# Antibody Fv variants against a DUF488 domain-containing protein

The target is a bacterial DUF488 domain-containing protein. The site spans a helical region and a neighbouring arginine-rich loop.

Target sequence: MTVRIVRLGTPRAADEGLRVGTVRRPPRGVPKSEFASRDFYDVWYPALSPSPELVAQALHATDEKQWRAFVRHFRKEMAEPDASRTLDLLAALSHQTNFSVGCYCEDEARCHRSVLRELLAERGAVID

Starting Fv: VH: QVQLVQSGAEVKKPGASVKVSCKASGYTDTKILINWMRQAPGQGLEWMGWIIIVNMVSKYADKFQGRVTFTLDTSISTAYMELSRLRSDDTAVYYCARNLRSIGTIYYWGQGTLVTVSS VL: DVVMTQSPLSLPVTLGQPASISCRSSQSLLDWGGEIDLHWYLQKPGQSPQLLIYKVSNRASGVPDRFSGSGSGTDFTLKISRVEAEDVGVYYCMQDILFIYTFGQGTKLEIK

The two are predicted to dock like this:
């Protein structure tokens, strides 16, 4: 049993399970009835995505120092009770069932899903 | 060179809505903000919020939350600000503005749009 | 909420003399990247605002070197070494920490 960190819109693994979209907006130009069939997500969960301010900060980052500032701010947002408890739940569930979390960004290293990977790993998640 | 051209002056009655347009020309970075500000007659500048072109993520200043909506028509490079349930104290010049990535703050400003709300 | 307080609000100056405008923030403007997010704008009569100084002390393109900015922490100053007729207008300080924007009240500079 494992959690995967995925790019939304990419083909699913055969045993991936439920795909959770940790994004603030639905995919552009896609009817809601097609989100799952086109491999975007099964469940929309924006509470694990950055606030609008942090989205702006990430997009304006030009060097490693500014990127690390974004990471620190996002970790602070994820420390709020509801987000933190959800991450605890997802880490526990990774031992019991297969599922994935993801976002749209092409490069994981410059996307909040890289921070979610770290936060889940810190909580003892089984990560693929 | 980036230029921001706004729609013309408008006169509205209390309770109506207004939609101000802001058309960008020249090279633009779709990952950065389009800001909206206003300035009541004889008063200072007041921030209303922003929208990002590439993903339509937006932030509204608390004072305007629930009354203002930012939208985009990327096919004609135009941003819109719509303010609803107008009051006489919404009479102001409304500005769009864009950040410049290299300096990290607001640099390009539209010419302003006067909106007058009177009964 | 960050509050920006300018002084003076009205600044009559004799042509050719120096001018100084103060701006105080209610909290630190140091971002996590190590920059201080304090900027100055000039709105000339009948015009849109224009950027003068960004990040405390950097002059925007085309801004004369008679304009300078300084400060740290919560206290910031814009100085004009020799006021010219074209400098008339309203000066605003502005902060944009975490892309939340706050302007000072403005300082109206006029020639005596």
């Amino acid at each position: 049993m494992t959690v995967r960190i995925v790019r939304l819109g990419t083909p699913r693994a055969a045993d991936e399970g439920l795909r959770v979209g940790t994004v603030r907006r639905p995919p552009r130009g896609v009817p809601k009835s097609e989100f799952a069939s086109r491999d975007f997500y099964d469940v929309w969960y924006p509470a694990l995505s950055p606030s609008p301010e942090l989205v702006a900060q990430a997009l304006h980052a030009t060097d490693e120092k500014q990127w690390r500032a974004f990471v620190r701010h996002f970790r602070k947002e994820m420390a709020e009770p509801d987000a933190s408890r959800t991450l605890d739940l997802l880490a526990a569930l990774s031992h019991q069932t297969n599922f994935s979390v993801g976002c749209y960004c092409e490069d994981e290293a410059r996307c909040h899903r890289s921070v979610l990977r770290e936060l889940l790993a810190e909580r003892g998640a089984v990560i693929d | 060179q980036v230029q921001l051209v706004q729609s013309g002056a408008e006169v509205k009655k209390p309770g109506a809505s207004v939609k101000v347009s802001c058309k960008a020309s020249g090279y633009t970075d779709t990952k950065i903000l389009i800001n909206w500000m206003r300035q009541a007659p004889g008063q200072g500048l007041e921030w209303m919020g922003w929208i990002i072109i590439v993903n339509m993520v937006s932030k509204y200043a608390d004072k305007f939350q629930g009354r203002v909506t930012f939208t985009l028509d990327t096919s004609i490079s135009t941003a819109y600000m719509e303010l609803s349930r107008l009051r006489s104290d919404d009479t102001a010049v409304y500005y769009c503005a864009r950040n410049l990535r290299s300096i990290g703050t607001i640099y390009y400003w539209g010419q302003g749009t006067l909106v007058t709300v009177s009964s | 909420d960050v509050v920006m307080t300018q002084s003076p609000l009205s600044l009559p100056v004799t042509l050719g003399q120096p001018a100084s405008i103060s701006c105080r923030s209610s909290q630190s403007l140091l971002d996590w990247g190590g920059e201080i997010d304090l900027h100055w704008y000039l709105q000339k009569p009948g015009q849109s605002p224009q950027l003068l100084i960004y990040k405390v002390s950097n002059r925007a393109s085309g801004v004369p070197d008679r304009f300078s900015g300084s400060g740290s922490g919560t206290d910031f100053t814009l100085k004009i070494s020799r006021v010219e007729a074209e400098d008339v207008g309203v000066y605003y300080c502005m902060q944009d920490i975490l892309f939340i924007y706050t302007f000072g009240q403005g300082t109206k500079l006029e020639i005596k």

All structures and effects described here come from computational prediction, not measurement. Binder residues are labelled VH or VL and numbered sequentially along each chain, rather than by an antibody scheme. Unlabelled residues belong to the target. Each trial modifies the working design, the best so far, and is compared with it.

Trial 1. VH L33V shortens a CDR-H1 leucine that rests against His60. The change seems to hurt predicted binding. The variant cannot be placed reliably on the target, possibly because valine lacks the reach to cover the histidine ring.

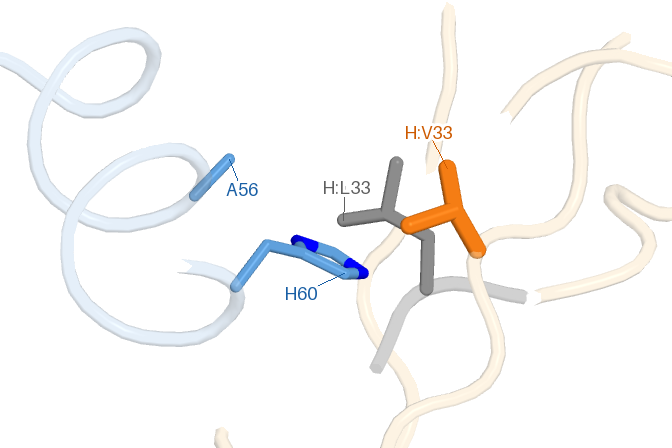
VH L33V near Ala56 and His60, with the old side chain gray, the new one orange and target residues blue. Here and below, any dashes link polar atoms that lie close in one sampled model; a bond that most other predictions lack is treated as absent in the text.

Trial 2. VL G33E replaces a CDR-L1 glycine that makes a backbone hydrogen bond to Lys65. Predicted affinity decreases relative to the working design. No dependable pose emerges, so the contacts do not explain why glutamate fares poorly beside a lysine.

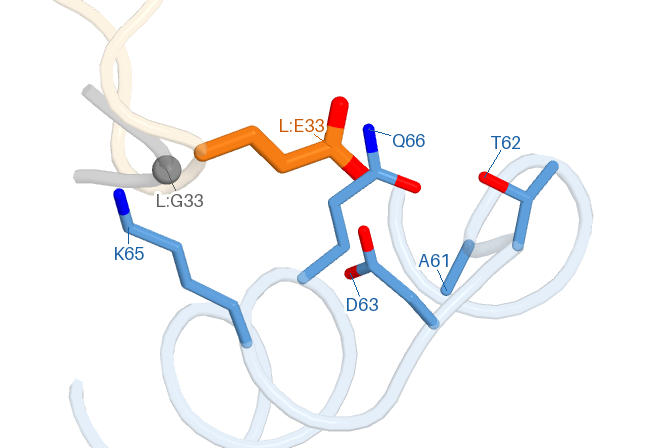
VL G33E overlaid on the earlier pose, with Thr62, Asp63, Lys65 and Gln66.

Trial 3. VH K59Y/VL G33Y puts tyrosines in place of the CDR-H2 lysine salt-bridged to Glu53 and the glycine bonded to Lys65. Of the two designs, the working design is the better predicted binder. The variant's placement is uncertain, and either the lost charge pair or the added bulk could be responsible.

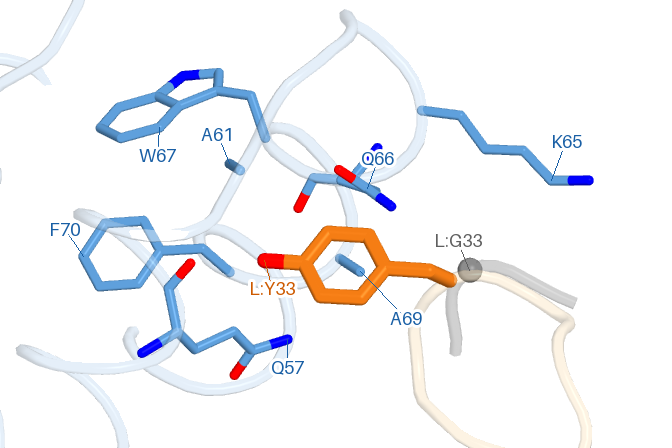
VL G33Y overlaid on the earlier pose, with Lys65, Gln66, Ala69 and Phe70.

Trial 4. VH L33D swaps the leucine against His60 for an acid. This makes for a worse predicted binder, with no settled pose. Together with the valine result, it suggests that the position needs leucine's nonpolar surface as well as its length.

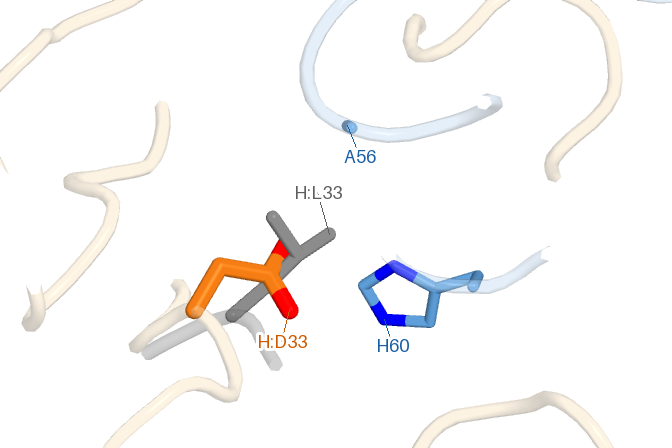
VH L33D overlaid on the earlier pose, with Ala56 and His60.

Trial 5. VH I32S/I52K replaces two isoleucines, the first touching His60 from CDR-H1 and the second touching Ala56 and Leu59 from CDR-H2. The computed verdict is destabilizing for binding. The complex is poorly defined. Burying lysine against nonpolar residues is a plausible cost, though this trial cannot separate the substitutions.

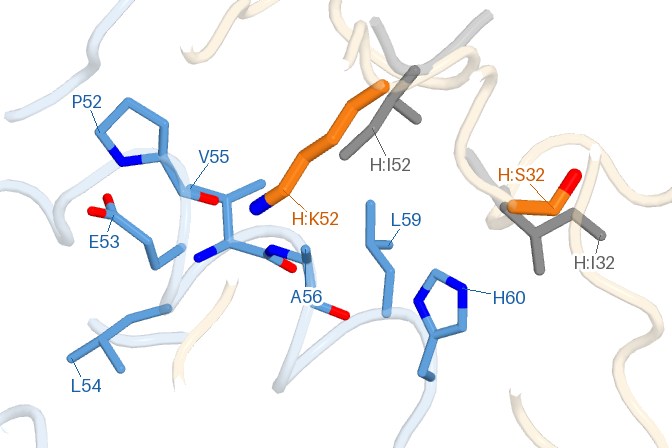
VH I32S/I52K overlaid on the earlier pose, with Val55, Ala56, Leu59 and His60.

Trial 6. VH M56D replaces a CDR-H2 methionine lying against Arg28. The change seems to help predicted binding greatly and is carried forward. VH Asp56 forms a salt bridge with Arg28, and neighbouring VH Val57 gains contact with Arg24. A carboxylate probably suits this basic loop better than a neutral side chain does.

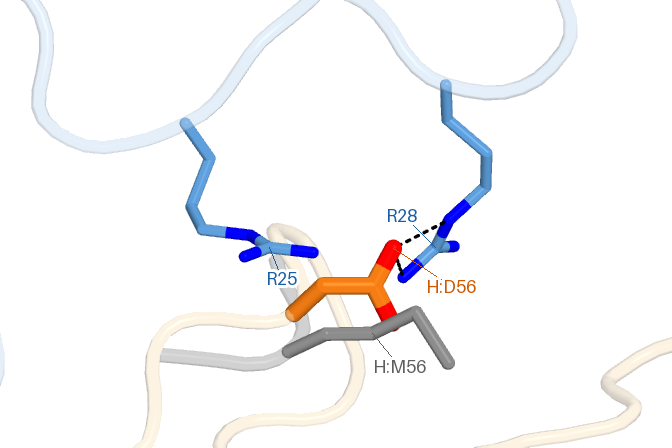
VH M56D with Arg25 and Arg28.

Trial 7. VL W32E removes a CDR-L1 tryptophan that sits on Ala69 and His73. Predicted affinity increases, and the variant becomes the working design. VL Glu32 makes a salt bridge with Arg72, which likely outweighs the lost aromatic packing. Elsewhere, VL Leu98 picks up Gln57 and His73, while VH Lys59 shifts its packing from Glu53 to Pro52.

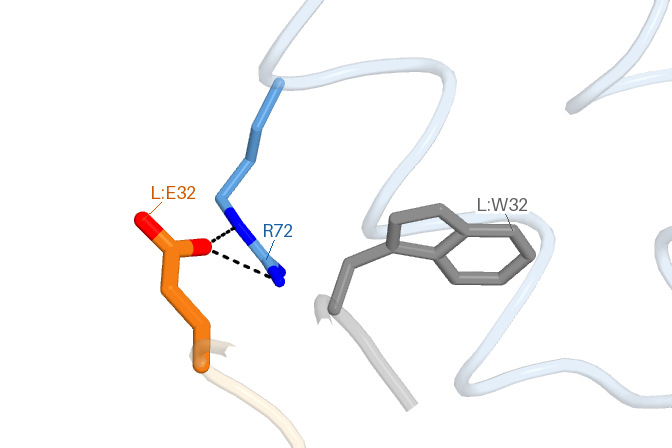
VL W32E with Arg72, the previous binder overlaid on the new pose.

Trial 8. VH I52L/VL F99M alters the isoleucine against Val55, Ala56 and Leu59 and the CDR-L3 phenylalanine against Ala56, Gln57 and His60. The working design is by far the better predicted binder. The variant finds no reliable pose despite staying hydrophobic, so shape probably matters at one or both positions.

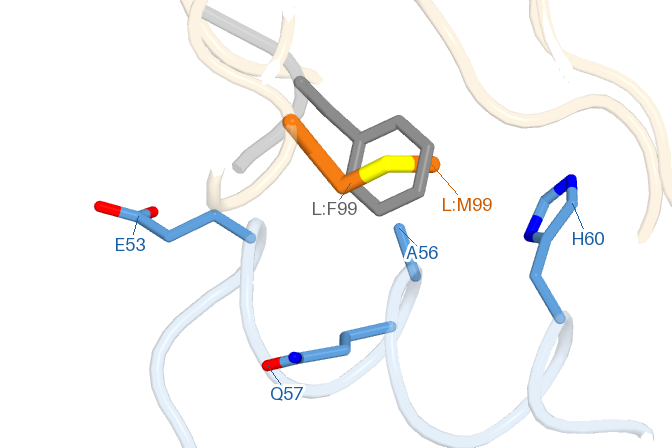
VL F99M with Glu53, Ala56, Gln57 and His60.

Trial 9. VH K31Y replaces a CDR-H1 lysine that leans on Leu59. This makes for a much worse predicted binder. The tyrosine still meets Leu59, and hydrogen bonds to Arg28 and Ala61 appear elsewhere, but other binder residues lose packing on Pro52, Val55 and Gln57. These mixed changes do not clearly explain so large a drop.

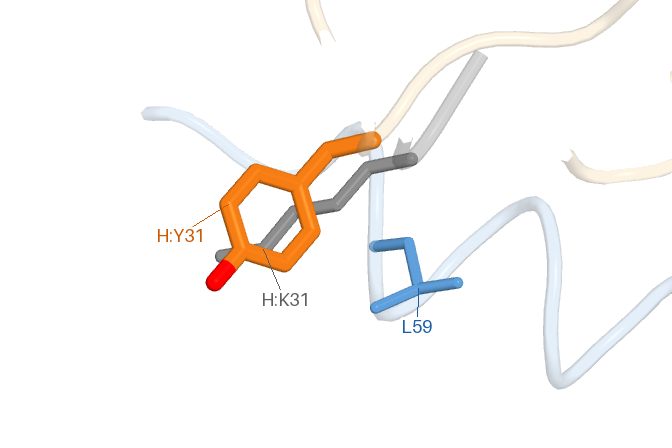
VH K31Y with Leu59.

Trial 10. VH V57W enlarges a CDR-H2 valine nestled among Arg24, Pro52 and Val55. The computed verdict is strongly destabilizing for binding. No convincing complex results, probably because the indole is too large for the space between loop and helix.

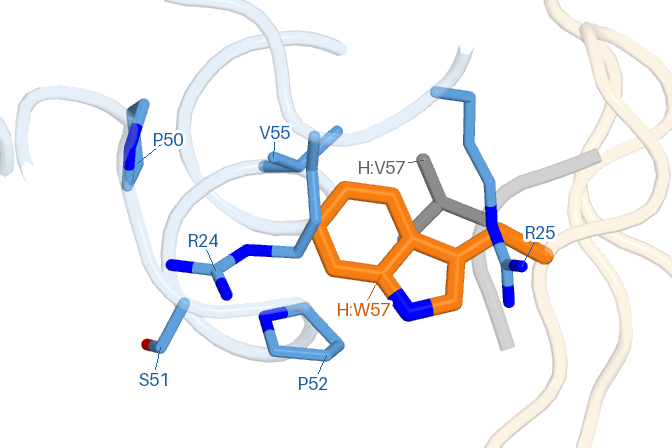
VH V57W with Arg24, Arg25, Pro52 and Val55.

Trial 11. VH W50Y replaces the CDR-H2 tryptophan covering Pro52, Glu53 and Ala56. The change seems to hurt predicted binding badly and leaves the pose in doubt. Tyrosine's smaller ring may be unable to span the same stretch of helix.

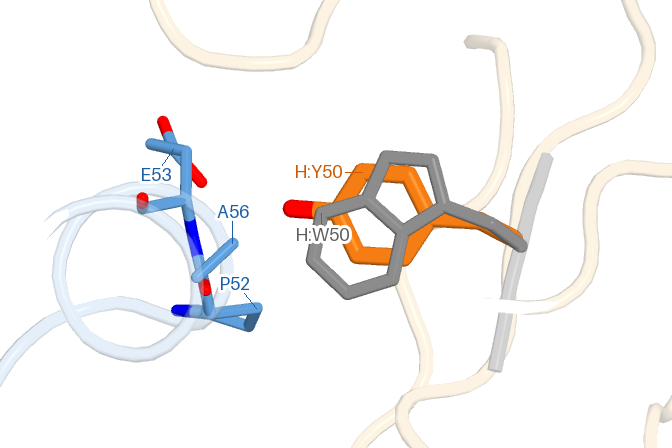
VH W50Y overlaid on the earlier pose, with Pro52, Glu53 and Ala56.

Trial 12. VL L98Y replaces a CDR-L3 leucine in contact with Leu54, Gln57 and His73. Predicted affinity falls sharply. Of those partners the tyrosine keeps only His73, and the backbone hydrogen bond between VL Gly33 and Lys65 disappears. A flat ring probably fits here less well than branched leucine.

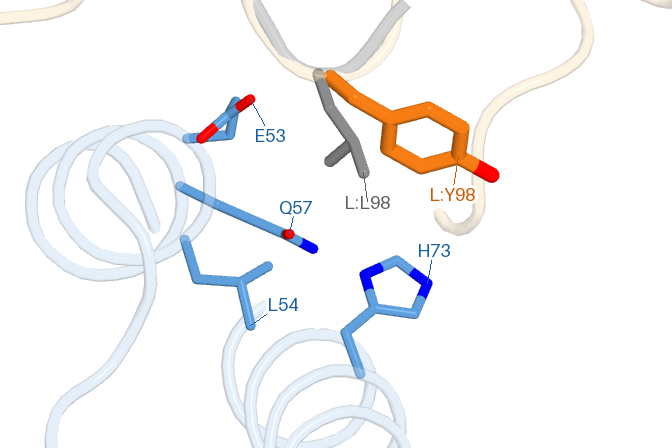
VL L98Y with Glu53, Leu54, Gln57 and His73.

Trial 13. VH L33F/D56R enlarges the leucine on His60 and reverses the charge paired with Arg28. Of the two designs, the working design is expected to bind far better. The variant has no trustworthy placement. Repulsion from Arg28 is a likely cause, though crowding at His60 could also contribute.

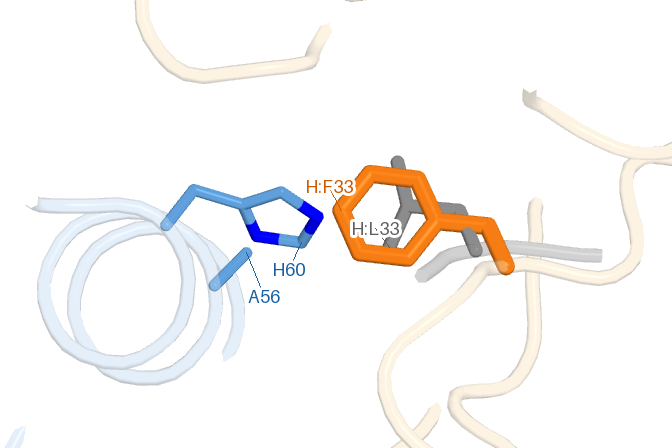
VH L33F with Ala56 and His60.

Trial 14. VL L98N puts a polar amide where leucine meets Leu54, Gln57 and His73. This makes for a far worse predicted binder. The pose shifts, and VL Asn98 makes a backbone hydrogen bond to His60. VH Leu33 loses His60, and the hydrogen bonds from VH Arg101 to Leu59 and VL Gly33 to Lys65 break. Leucine's packing may help hold both chains in position.

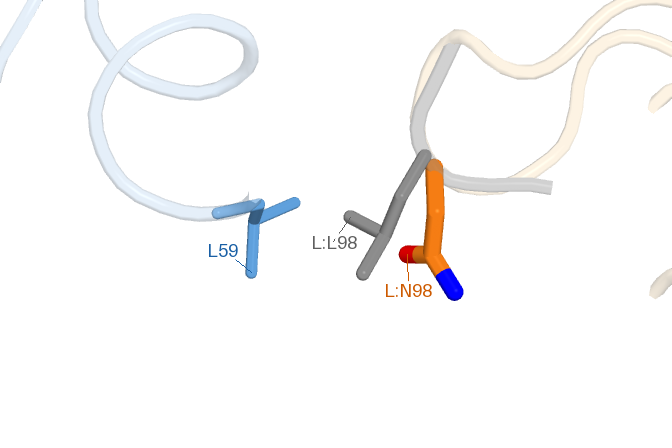
VL L98N with Leu59, the previous binder overlaid on the new pose.

Trial 15. VH I32S, now alone, shrinks the isoleucine touching His60. The computed verdict is stabilizing for binding, and the substitution is kept. Serine only grazes His60, while VH Arg101 in CDR-H3 now lies against it, perhaps using the freed space. VH Val57 loses contact with Val55, as does VH Lys59 with Pro52. The result points to VH I52K as the liability in trial 5, although the background has since changed.

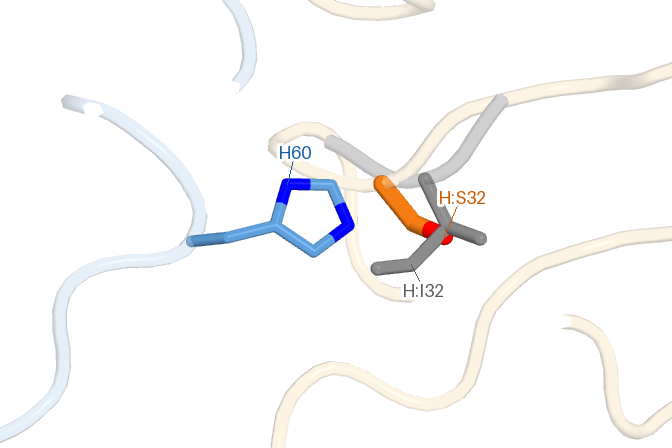
VH I32S with His60.

Trial 16. VH N55R/VL F99V replaces a CDR-H2 asparagine that brushes Arg25, Arg28, Val55 and Leu59, along with the phenylalanine on Ala56, Gln57 and His60. The pair seems to hurt predicted binding severely, and no clear pose remains. Positive charge beside the basic loop, loss of the aromatic ring, or both could account for this.

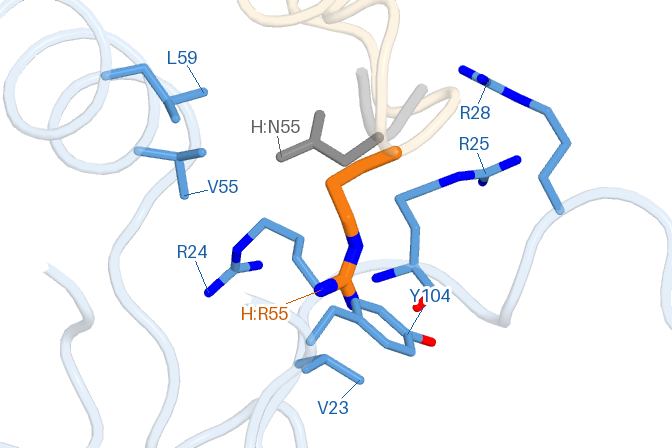
VH N55R overlaid on the earlier pose, with Arg24, Arg25, Arg28, Val55 and Leu59.

Trial 17. VL G33D/E35D changes two CDR-L1 residues: the glycine, now only in light contact with Lys65 and Arg72, and a glutamate with no consistent target partner. Predicted affinity increases, and both substitutions are kept. VL Asp33 rests against Lys65, makes a backbone hydrogen bond to it and forms a salt bridge with Arg72, while VL Asp35 pairs with Lys65. Short acids appear well placed for these basic residues, though neither can be credited alone. The contrast with VL G33E may reflect side-chain length or the other substitutions now present.

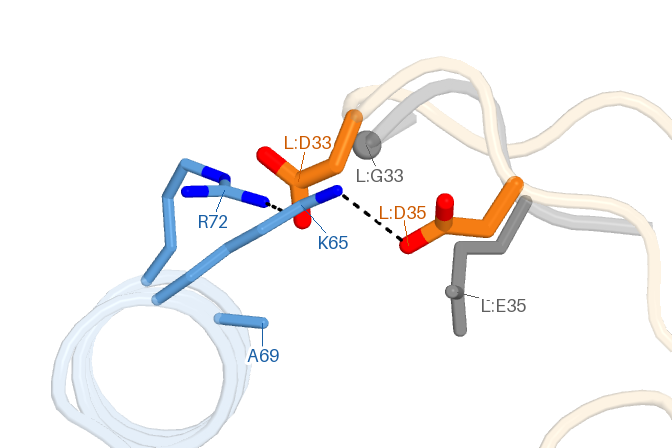
VL G33D/E35D with Lys65, Ala69 and Arg72.

The best design overall carries VH I32S/M56D and VL W32E/G33D/E35D. It is predicted to bind far better than the starting Fv, and its interface is modelled with confidence.

Final Fv: VH: QVQLVQSGAEVKKPGASVKVSCKASGYTDTKSLINWMRQAPGQGLEWMGWIIIVNDVSKYADKFQGRVTFTLDTSISTAYMELSRLRSDDTAVYYCARNLRSIGTIYYWGQGTLVTVSS VL: DVVMTQSPLSLPVTLGQPASISCRSSQSLLDEDGDIDLHWYLQKPGQSPQLLIYKVSNRASGVPDRFSGSGSGTDFTLKISRVEAEDVGVYYCMQDILFIYTFGQGTKLEIK

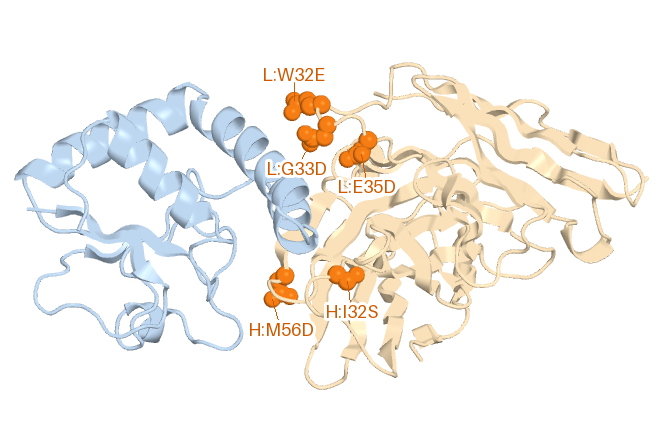
The final complex, with the target pale blue, the binder pale orange and side chains that differ from the start as orange spheres.

The predictions favor a closely fitted nonpolar centre flanked by complementary charges. At the centre, the helix from Pro52 to His60 takes large aromatics at VH Trp50 and VL Phe99 and branched aliphatics at VH Leu33, VH Ile52, VH Val57 and VL Leu98. The evidence for VH Ile52 and VL Phe99 comes only from paired substitutions, as does that for VH Lys59 opposite Glu53. Lysine is preferred to tyrosine at VH 31, and a small serine at VH 32 appears to leave room for VH Arg101 to meet His60.

On the flanks, the predictions favor acids: VH Asp56 facing Arg28, and VL Glu32, VL Asp33 and VL Asp35 facing the patch formed by Lys65 and Arg72. They argue against resizing the central residues or making them polar and, less directly, against placing positive charge near the arginine-rich loop.